Engineer: The site on this ArsR family transcriptional regulator mixes nonpolar helical surfaces with charged side chains. How does a binder cover the greasy parts while accommodating the charges? We start from a minibinder of 91 residues.

The target sequence: MDQTATGGWALVADNDGAAALIGAVLELDPDHSYTRSELADAAGVPLKDLYLSDALDELAAIGLLESVQDAEEATYEIVGDSTVYERAAAFEDAVREQVDPERQSA

The starting binder: SKKKKKKYKKKAKKWVKKAGKEVKKKAKKKGKKGKKLKEILELAAIFAALAYRRILRKIDSDDDLSDKEFERYMEAIESVFNEFVDDLLNQ

Computed backbone of the complex, before any changes:
């Protein structure tokens, strides 16, 4: 089974937490590091789900996150200048503009 | 309304699976393969996840969401998704 391509789509389709996690990563301050607990809180998902899932490792594999190997607890940096982050942020902005036309805009 | 939210969530999940198949088909028609195909599919999956999250939040936050409003919301998001996927494929 082609895990990298098929696994990503299966993960999204079968796991509401993965979608919440990706959204939270774009809302958090980029180029900073976060523990799993901090990412779970930001996404509004149970920490147990992140602890047992492959979602963070998959996001690291595509370049949205970078895992920090030296920490006593696994941490992840949001790679805010990556191409994947910039394209994801642009998509989120376009969706927001399309479905929520500027109710909060000054 | 609890049954209606479950119906909408099922439709949203079905859309994600359909979108994945369509992106793969389009990419292969454009001759994408190997690592390039993998990169396109990974980015498209992120777009789909963000779209799905928006749809779920709309379902959970709007107790009075009608079928017509839901369909229009889905169509609006799909339009943006298709635009971004087409941009990926025309690189």
């Amino acid at each position: 089974m082609d895990q990298t391509a098929t696994g990503g789509w299966a993960l999204v389709a079968d796991n509401d937490g993965a979608a919440a996690l990706i959204g939270a990563v774009l809302e958090l301050d980029p180029d900073h590091s976060y523990t799993r607990s901090e990412l779970a809180d930001a996404a509004g998902v149970p920490l147990k789900d992140l602890y047992l899932s492959d979602a963070l490792d998959e996001l690291a594999a595509i370049g949205l996150l970078e895992s920090v190997q030296d920490a006593e607890e696994a941490t992840y940096e949001i790679v805010g200048d990556s191409t994947v982050y910039e394209r994801a942020a642009a998509f989120e902005d376009a969706v927001r503009e399309q479905v929520d036309p500027e109710r909060q805009s000054a | 309304s609890k049954k209606k939210k479950k119906k909408y969530k099922k439709k949203a999940k079905k859309w994600v699976k359909k979108a994945g198949k369509e992106v793969k088909k389009k990419a292969k028609k454009k001759g994408k393969k190997g690592k390039k195909l993998k990169e396109i599919l990974e980015l498209a999956a992120i777009f789909a996840a963000l779209a799905y999250r928006r749809i779920l939040r709309k379902i959970d936050s709007d107790d009075d969401l009608s079928d017509k409003e839901f369909e229009r919301y889905m169509e609006a998001i799909e339009s943006v998704f298709n635009e971004f996927v087409d941009d990926l494929l025309n690189q």

Analyst: Its second helix lies along the site, flanked by the first and third. All structures and effects on binding here are a prediction model's plausible guesses, not measurements.

Engineer: Take binder alanine 49 to tyrosine, arginine 53 to leucine and glutamine 91 to arginine. Ala49 rests on target Val12 and Ala19, Arg53 pairs with target Glu27, and Gln91 grazes target Arg87.

Analyst: This variant is predicted to bind more weakly than the start. Tyr49 meets target Val12 and Ile22, Leu53 loses the salt bridge, and Arg91 puts positive charge beside target Arg87. Any of these could contribute.

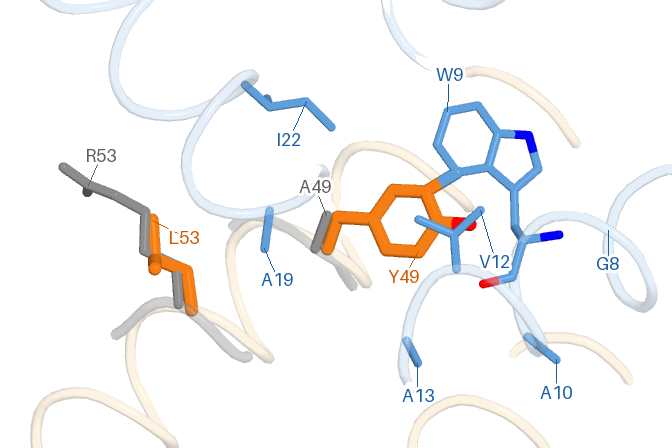
Alanine 49 to tyrosine and arginine 53 to leucine near target Val12, Ala19 and Ile22, with old side chains gray, new ones orange and target residues blue. These views use one predicted model apiece and draw its polar contacts as dashes; some don't hold up in repeat predictions, and the text doesn't count them.

Engineer: What about lysine 24 to glutamate with alanine 44 to serine? Lys24, in the first helix, has no lasting partner, and Ala44 only brushes target Trp9.

Analyst: Predicted affinity holds about level. Ser44 hydrogen bonds to target Trp9 and Glu24 just reaches target Thr4. The new bond may only repay the cost of taking a hydroxyl out of water.

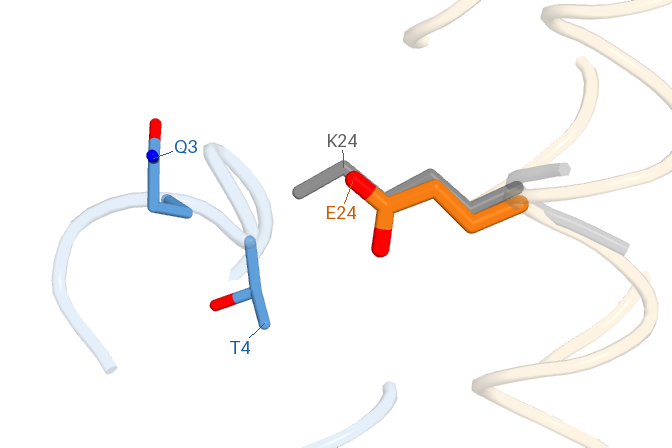
Lysine 24 to glutamate, with target Gln3 and Thr4.

Engineer: And lysine 38 to arginine with arginine 54 to glutamine? Lys38 makes no stable contact, while Arg54 pairs with target Glu92 and lies against Val95 and Arg96.

Analyst: Little change in binding is expected. Arg38 touches target Ala5, and Gln54 keeps target Val95. Binder Arg53 takes over the bridge to Glu92, which may cushion the loss.

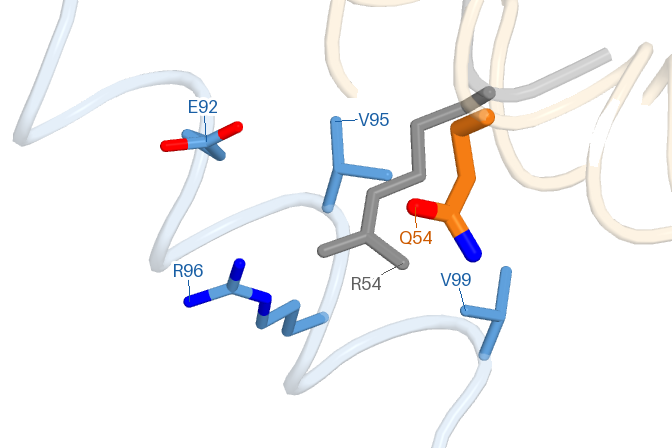
Arginine 54 to glutamine, with target Glu92, Val95 and Arg96.

Engineer: Suppose arginine 54 to alanine comes with phenylalanine 47 to leucine. Phe47 sits against target Arg87 and Phe91.

Analyst: The variant performs much like the start in silico. Leu47 retains target Phe91, Ala54 hardly reaches target Val95, and binder Arg53 again picks up Glu92. The long side chain at 54 appears dispensable.

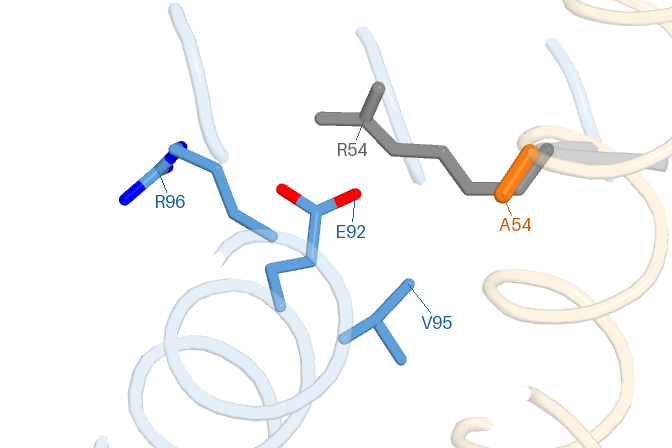
Arginine 54 to alanine, beside target Glu92, Val95 and Arg96.

Engineer: Consider isoleucine 46 to tyrosine, alanine 48 to threonine and phenylalanine 81 to leucine. Ile46 contacts target Ile22 and Ile62. The other two touch target Trp9, and Phe81 also meets target Phe91.

Analyst: Predicted affinity falls sharply. Tyr46 hydrogen bonds to the backbone of target Ile22 and extends to Leu59, Leu64, Val84 and Ala88. Thr48 bonds to target Trp9, but Leu81 leaves that ring and binder Leu41 loses its backbone bond to it. The bulky tyrosine may force the helix to sit differently.

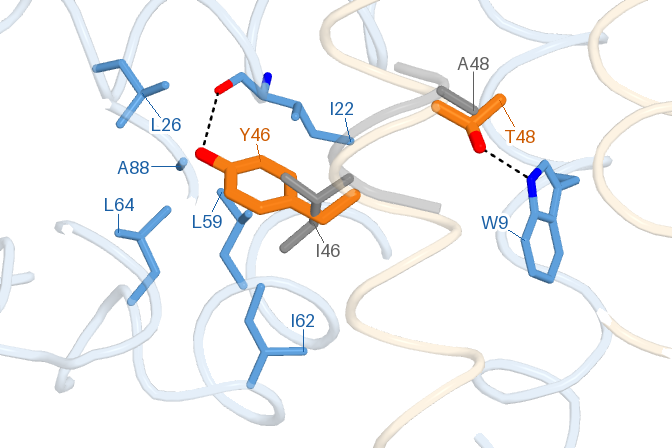
Isoleucine 46 to tyrosine and alanine 48 to threonine, with target Trp9, Ile22 and Ile62.

Engineer: How about isoleucine 46 to tryptophan with valine 80 to glutamine? Val80, in the third helix, contacts target Phe91, Ala94, Val95 and Gln98.

Analyst: That is predicted to bind far worse. Trp46 reaches more of the target, including Leu26, Leu64 and Ala88, while Gln80 loses target Phe91. Crowding at 46 would explain both aromatic variants, though a polar residue at 80 could also be costly.

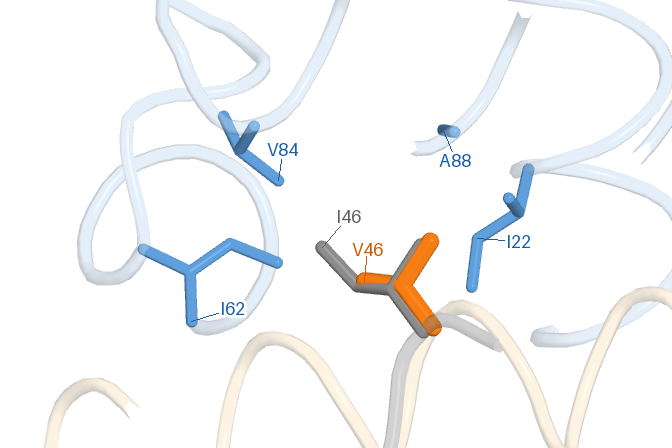
Isoleucine 46 to tryptophan, among target Ile22, Leu26, Ile62 and Leu64.

Engineer: Then isoleucine 46 to valine, by target Ile22 and Ile62, with glutamine 91 to proline, by target Arg87?

Analyst: Expected affinity is about unchanged. Val46 touches its neighbors only lightly, and Pro91 has no lasting contact. The space around 46 seems to tolerate underfilling better than overfilling.

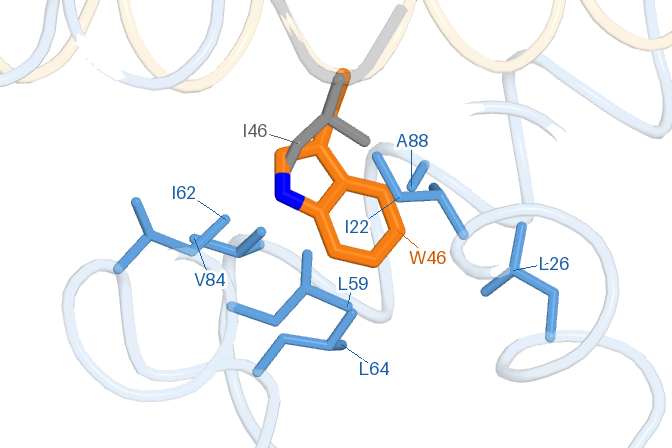
Isoleucine 46 to valine, with target Ile22, Ile62, Val84 and Ala88.

Engineer: Next come valine 16 to leucine, phenylalanine 47 to leucine and leucine 56 to aspartate. Val16 lies on target Trp9 and Ala13, Phe47 on target Arg87 and Phe91, and Leu56 has no regular partner.

Analyst: Predicted binding stays similar. Leu16 shifts to target Val12, Leu47 keeps target Phe91, and Asp56 remains unengaged. The first helix sheds contacts with target Ala13, suggesting that they matter little.

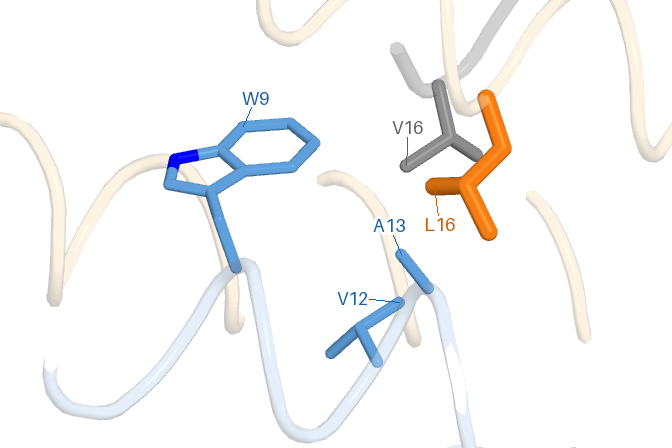
Valine 16 to leucine, near target Trp9, Val12 and Ala13.

Engineer: What of valine 16 to alanine with arginine 53 to tyrosine? That alters a contact with target Trp9 and the partner of target Glu27.

Analyst: The pair is expected to reduce affinity. Ala16 scarcely reaches the target. Tyr53 lies over target Ala19, Ala20 and Gly23 but forms no salt bridge, a plausible cost alongside the lost packing.

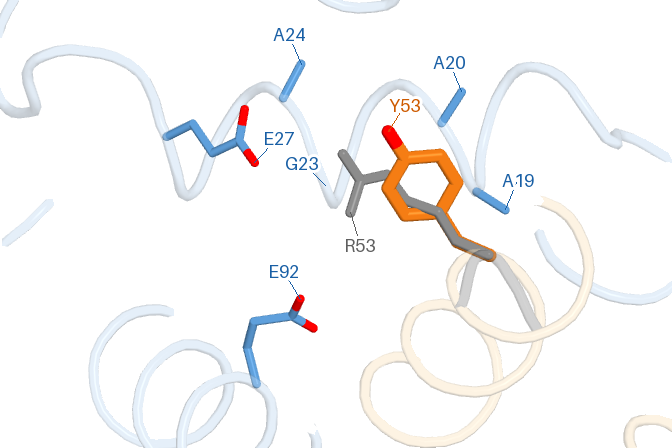
Arginine 53 to tyrosine, with target Ala19, Ala20, Gly23 and Glu27.

Engineer: Try alanine 45 to methionine, phenylalanine 81 to isoleucine and leucine 88 to aspartate. Ala45 and Phe81 touch target Trp9, and Leu88 touches target Arg87.

Analyst: In silico, it is roughly a tie. Met45 covers target Gly8, Trp9 and Val12, and Asp88 pairs with target Arg87, but Ile81 keeps only target Phe91. Gains and losses may cancel.

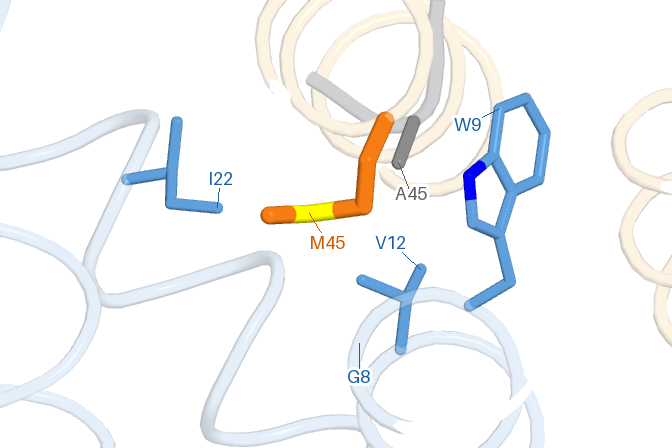
Alanine 45 to methionine, beside target Gly8, Trp9 and Val12.

Engineer: And glutamate 42 to aspartate with leucine 43 to aspartate? In the second helix, Glu42 contacts target Ile62, and Leu43 contacts target Val84 and Arg87.

Analyst: This variant is predicted to bind more tightly and becomes the running best, so both edits carry forward. Asp42 stays on target Ile62, while Asp43 forms a salt bridge with target Arg87. A polar neighbor may suit that arginine better than leucine does, but neither edit is tested alone.

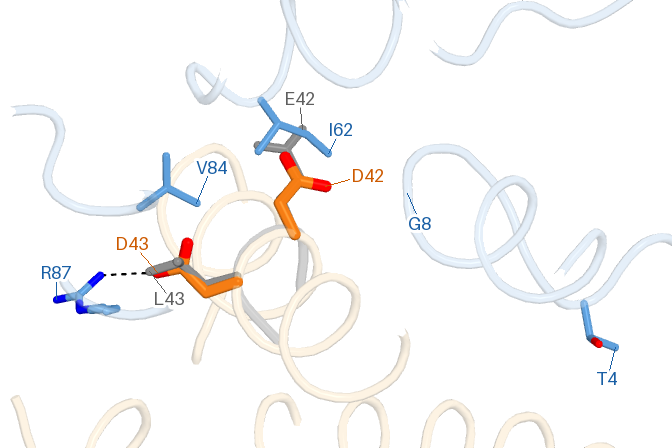
Glutamate 42 to aspartate and leucine 43 to aspartate, with target Ile62, Val84 and Arg87.

Engineer: From there, what about lysine 13 to leucine with alanine 49 to tyrosine? Lys13 skims target Ala13 and Asn15, and Ala49 still rests on target Val12 and Ala19.

Analyst: It underperforms the running best in silico. Leu13 makes only glancing contact. Tyr49 hydrogen bonds to the backbone of target Leu11 and Val12 and packs widely, yet its ring may be too large for a place where the helices approach closely.

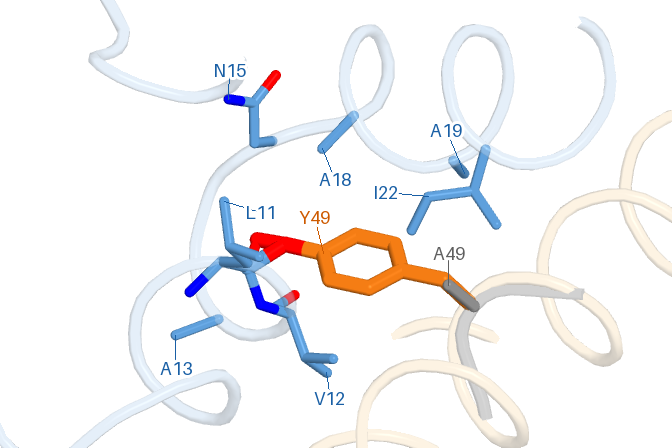
Alanine 49 to tyrosine, among target Leu11, Val12, Ala19 and Ile22.

Engineer: Now tyrosine 52 to leucine with arginine 53 to tyrosine. Tyr52 hydrogen bonds to target Asp16, and Arg53 bridges to target Glu27.

Analyst: Predicted affinity falls. Both new residues lean on target Ala19, and both polar links disappear. Each replacement of Arg53 accompanies a decline, which implicates its salt bridge, although other edits are always present.

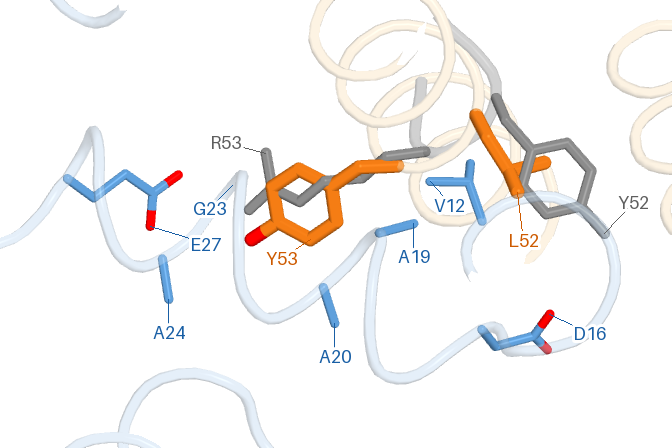
Tyrosine 52 to leucine and arginine 53 to tyrosine, with target Asp16, Ala19 and Glu27.

Engineer: What happens with leucine 41 to isoleucine and aspartate 43 to serine? The Leu41 backbone bonds to target Trp9, and Asp43 pairs with target Arg87.

Analyst: No clear shift in affinity is predicted. Ile41 contacts target Thr6, and Ser43 merely brushes target Val84 and Arg87. The salt bridge at 43 therefore seems not to be essential.

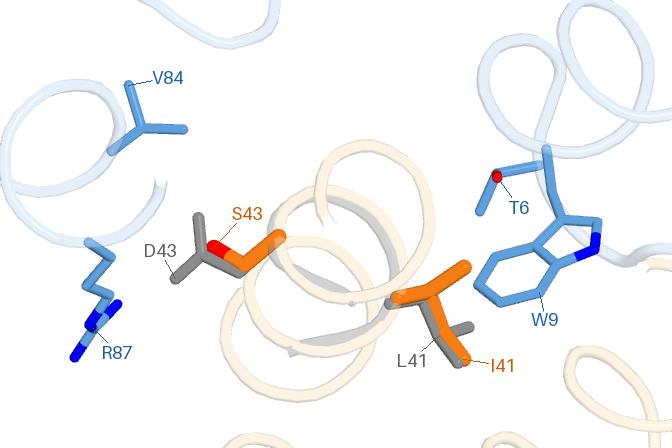
Leucine 41 to isoleucine and aspartate 43 to serine, with target Thr6, Trp9 and Arg87.

Engineer: Take lysine 24 to glutamate, aspartate 43 to threonine and alanine 44 to serine. Lys24 grazes target Thr4, Asp43 holds target Arg87, and Ala44 skims target Trp9.

Analyst: Predicted affinity rises, and all three edits join the running best. Glu24 lies against target Gln3 and Thr4, Thr43 rests on target Arg87, and Ser44 bonds to target Trp9. Binder Asp42 also gains a hydrogen bond to the backbone of target Gly8. The edits at 24 and 44 are neutral in the starting design, so any benefit from them may depend on Asp42 and Thr43.

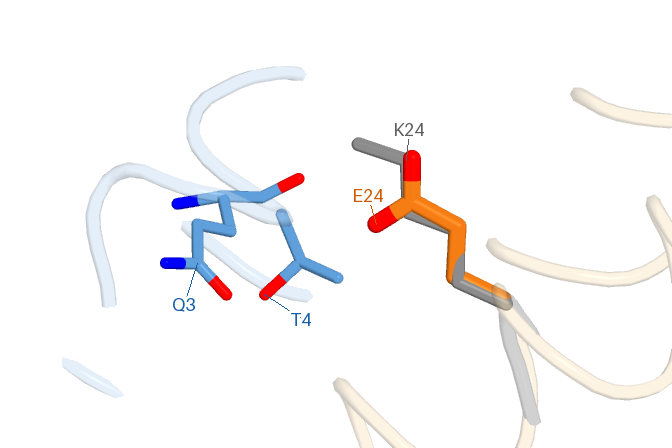
Lysine 24 to glutamate, beside target Gln3 and Thr4.

Engineer: How about threonine 43 to leucine, serine 44 to alanine and alanine 49 to glycine? The first two engage target Arg87 and Trp9, and Ala49 now contacts target Val12, Ala19 and Ile22.

Analyst: The variant is predicted to bind worse. Leu43 meets target Val84 and Arg87, and Ala44 touches target Trp9, but the hydrogen bonds from binder positions 42 and 44 vanish. Gly49 hardly reaches its neighbors and may also loosen the helix.

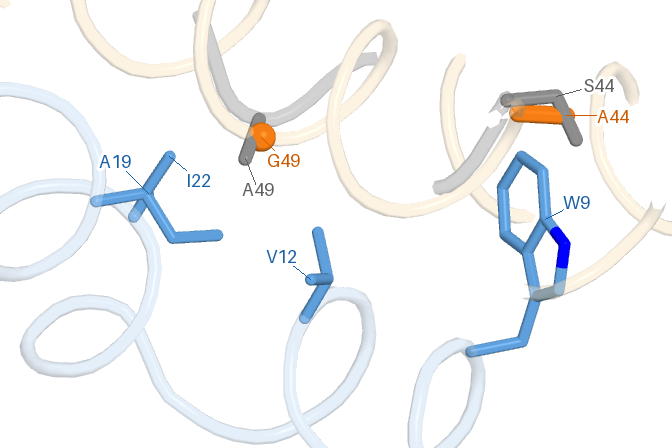
Alanine 49 to glycine and serine 44 to alanine, with target Trp9, Val12, Ala19 and Ile22.

Engineer: And alanine 27 to leucine with phenylalanine 47 to leucine? Ala27 has no stable partner, while Phe47 contacts target Arg87, Ala88 and Phe91.

Analyst: Computed binding is about the same, so neither edit is kept. Leu27 stays out of the interface, and Leu47 retains target Ala88 and Phe91, apparently enough nonpolar contact.

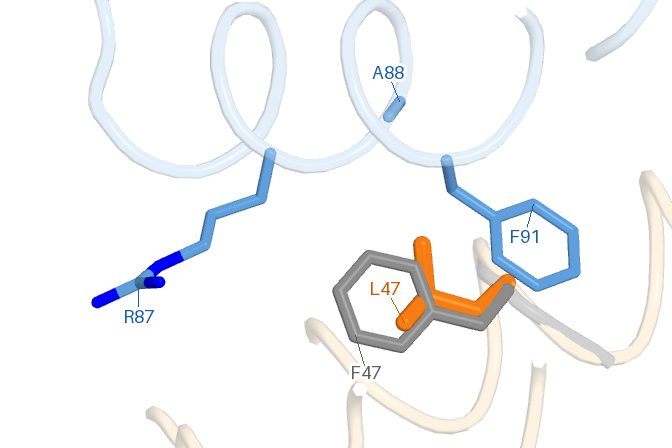
Phenylalanine 47 to leucine, against target Arg87, Ala88 and Phe91.

Engineer: Which design comes out best overall?

Analyst: The one with Glu24, Asp42, Thr43 and Ser44. It is predicted to bind better than the start, with a confidently modelled interface.

Its sequence: SKKKKKKYKKKAKKWVKKAGKEVEKKAKKKGKKGKKLKEILDTSAIFAALAYRRILRKIDSDDDLSDKEFERYMEAIESVFNEFVDDLLNQ

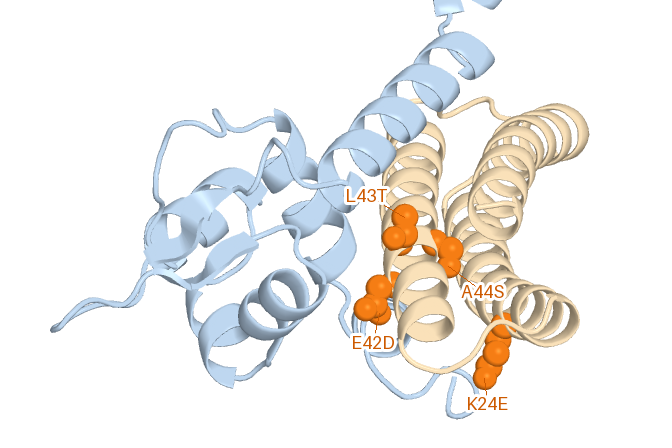
The final complex, with the target pale blue, the binder pale orange and side chains that differ from the start as orange spheres.

Engineer: So what does this target want from a binder?

Analyst: The predictions favor a second helix with nonpolar side chains sized to fit: isoleucine or valine at 46 against target Ile22 and Ile62, alanine at 49 against target Val12 and Ala19, and phenylalanine or leucine at 47 against target Phe91. Binder Leu50, Val80 and Phe84 also surround that ring.

Around this core, they favor Arg53 paired with target Glu27, and the short polar set of Asp42, Thr43 and Ser44 facing target Gly8, Arg87 and Trp9, together with Glu24 by the target's N-terminus. Binder position 54 is more forgiving. They disfavor variants with aromatic rings at 46 or 49, glycine at 49, or an uncharged residue at 53, though each of these lessons comes from combined edits. A larger side chain can touch more of this target and still leave the design with lower predicted affinity.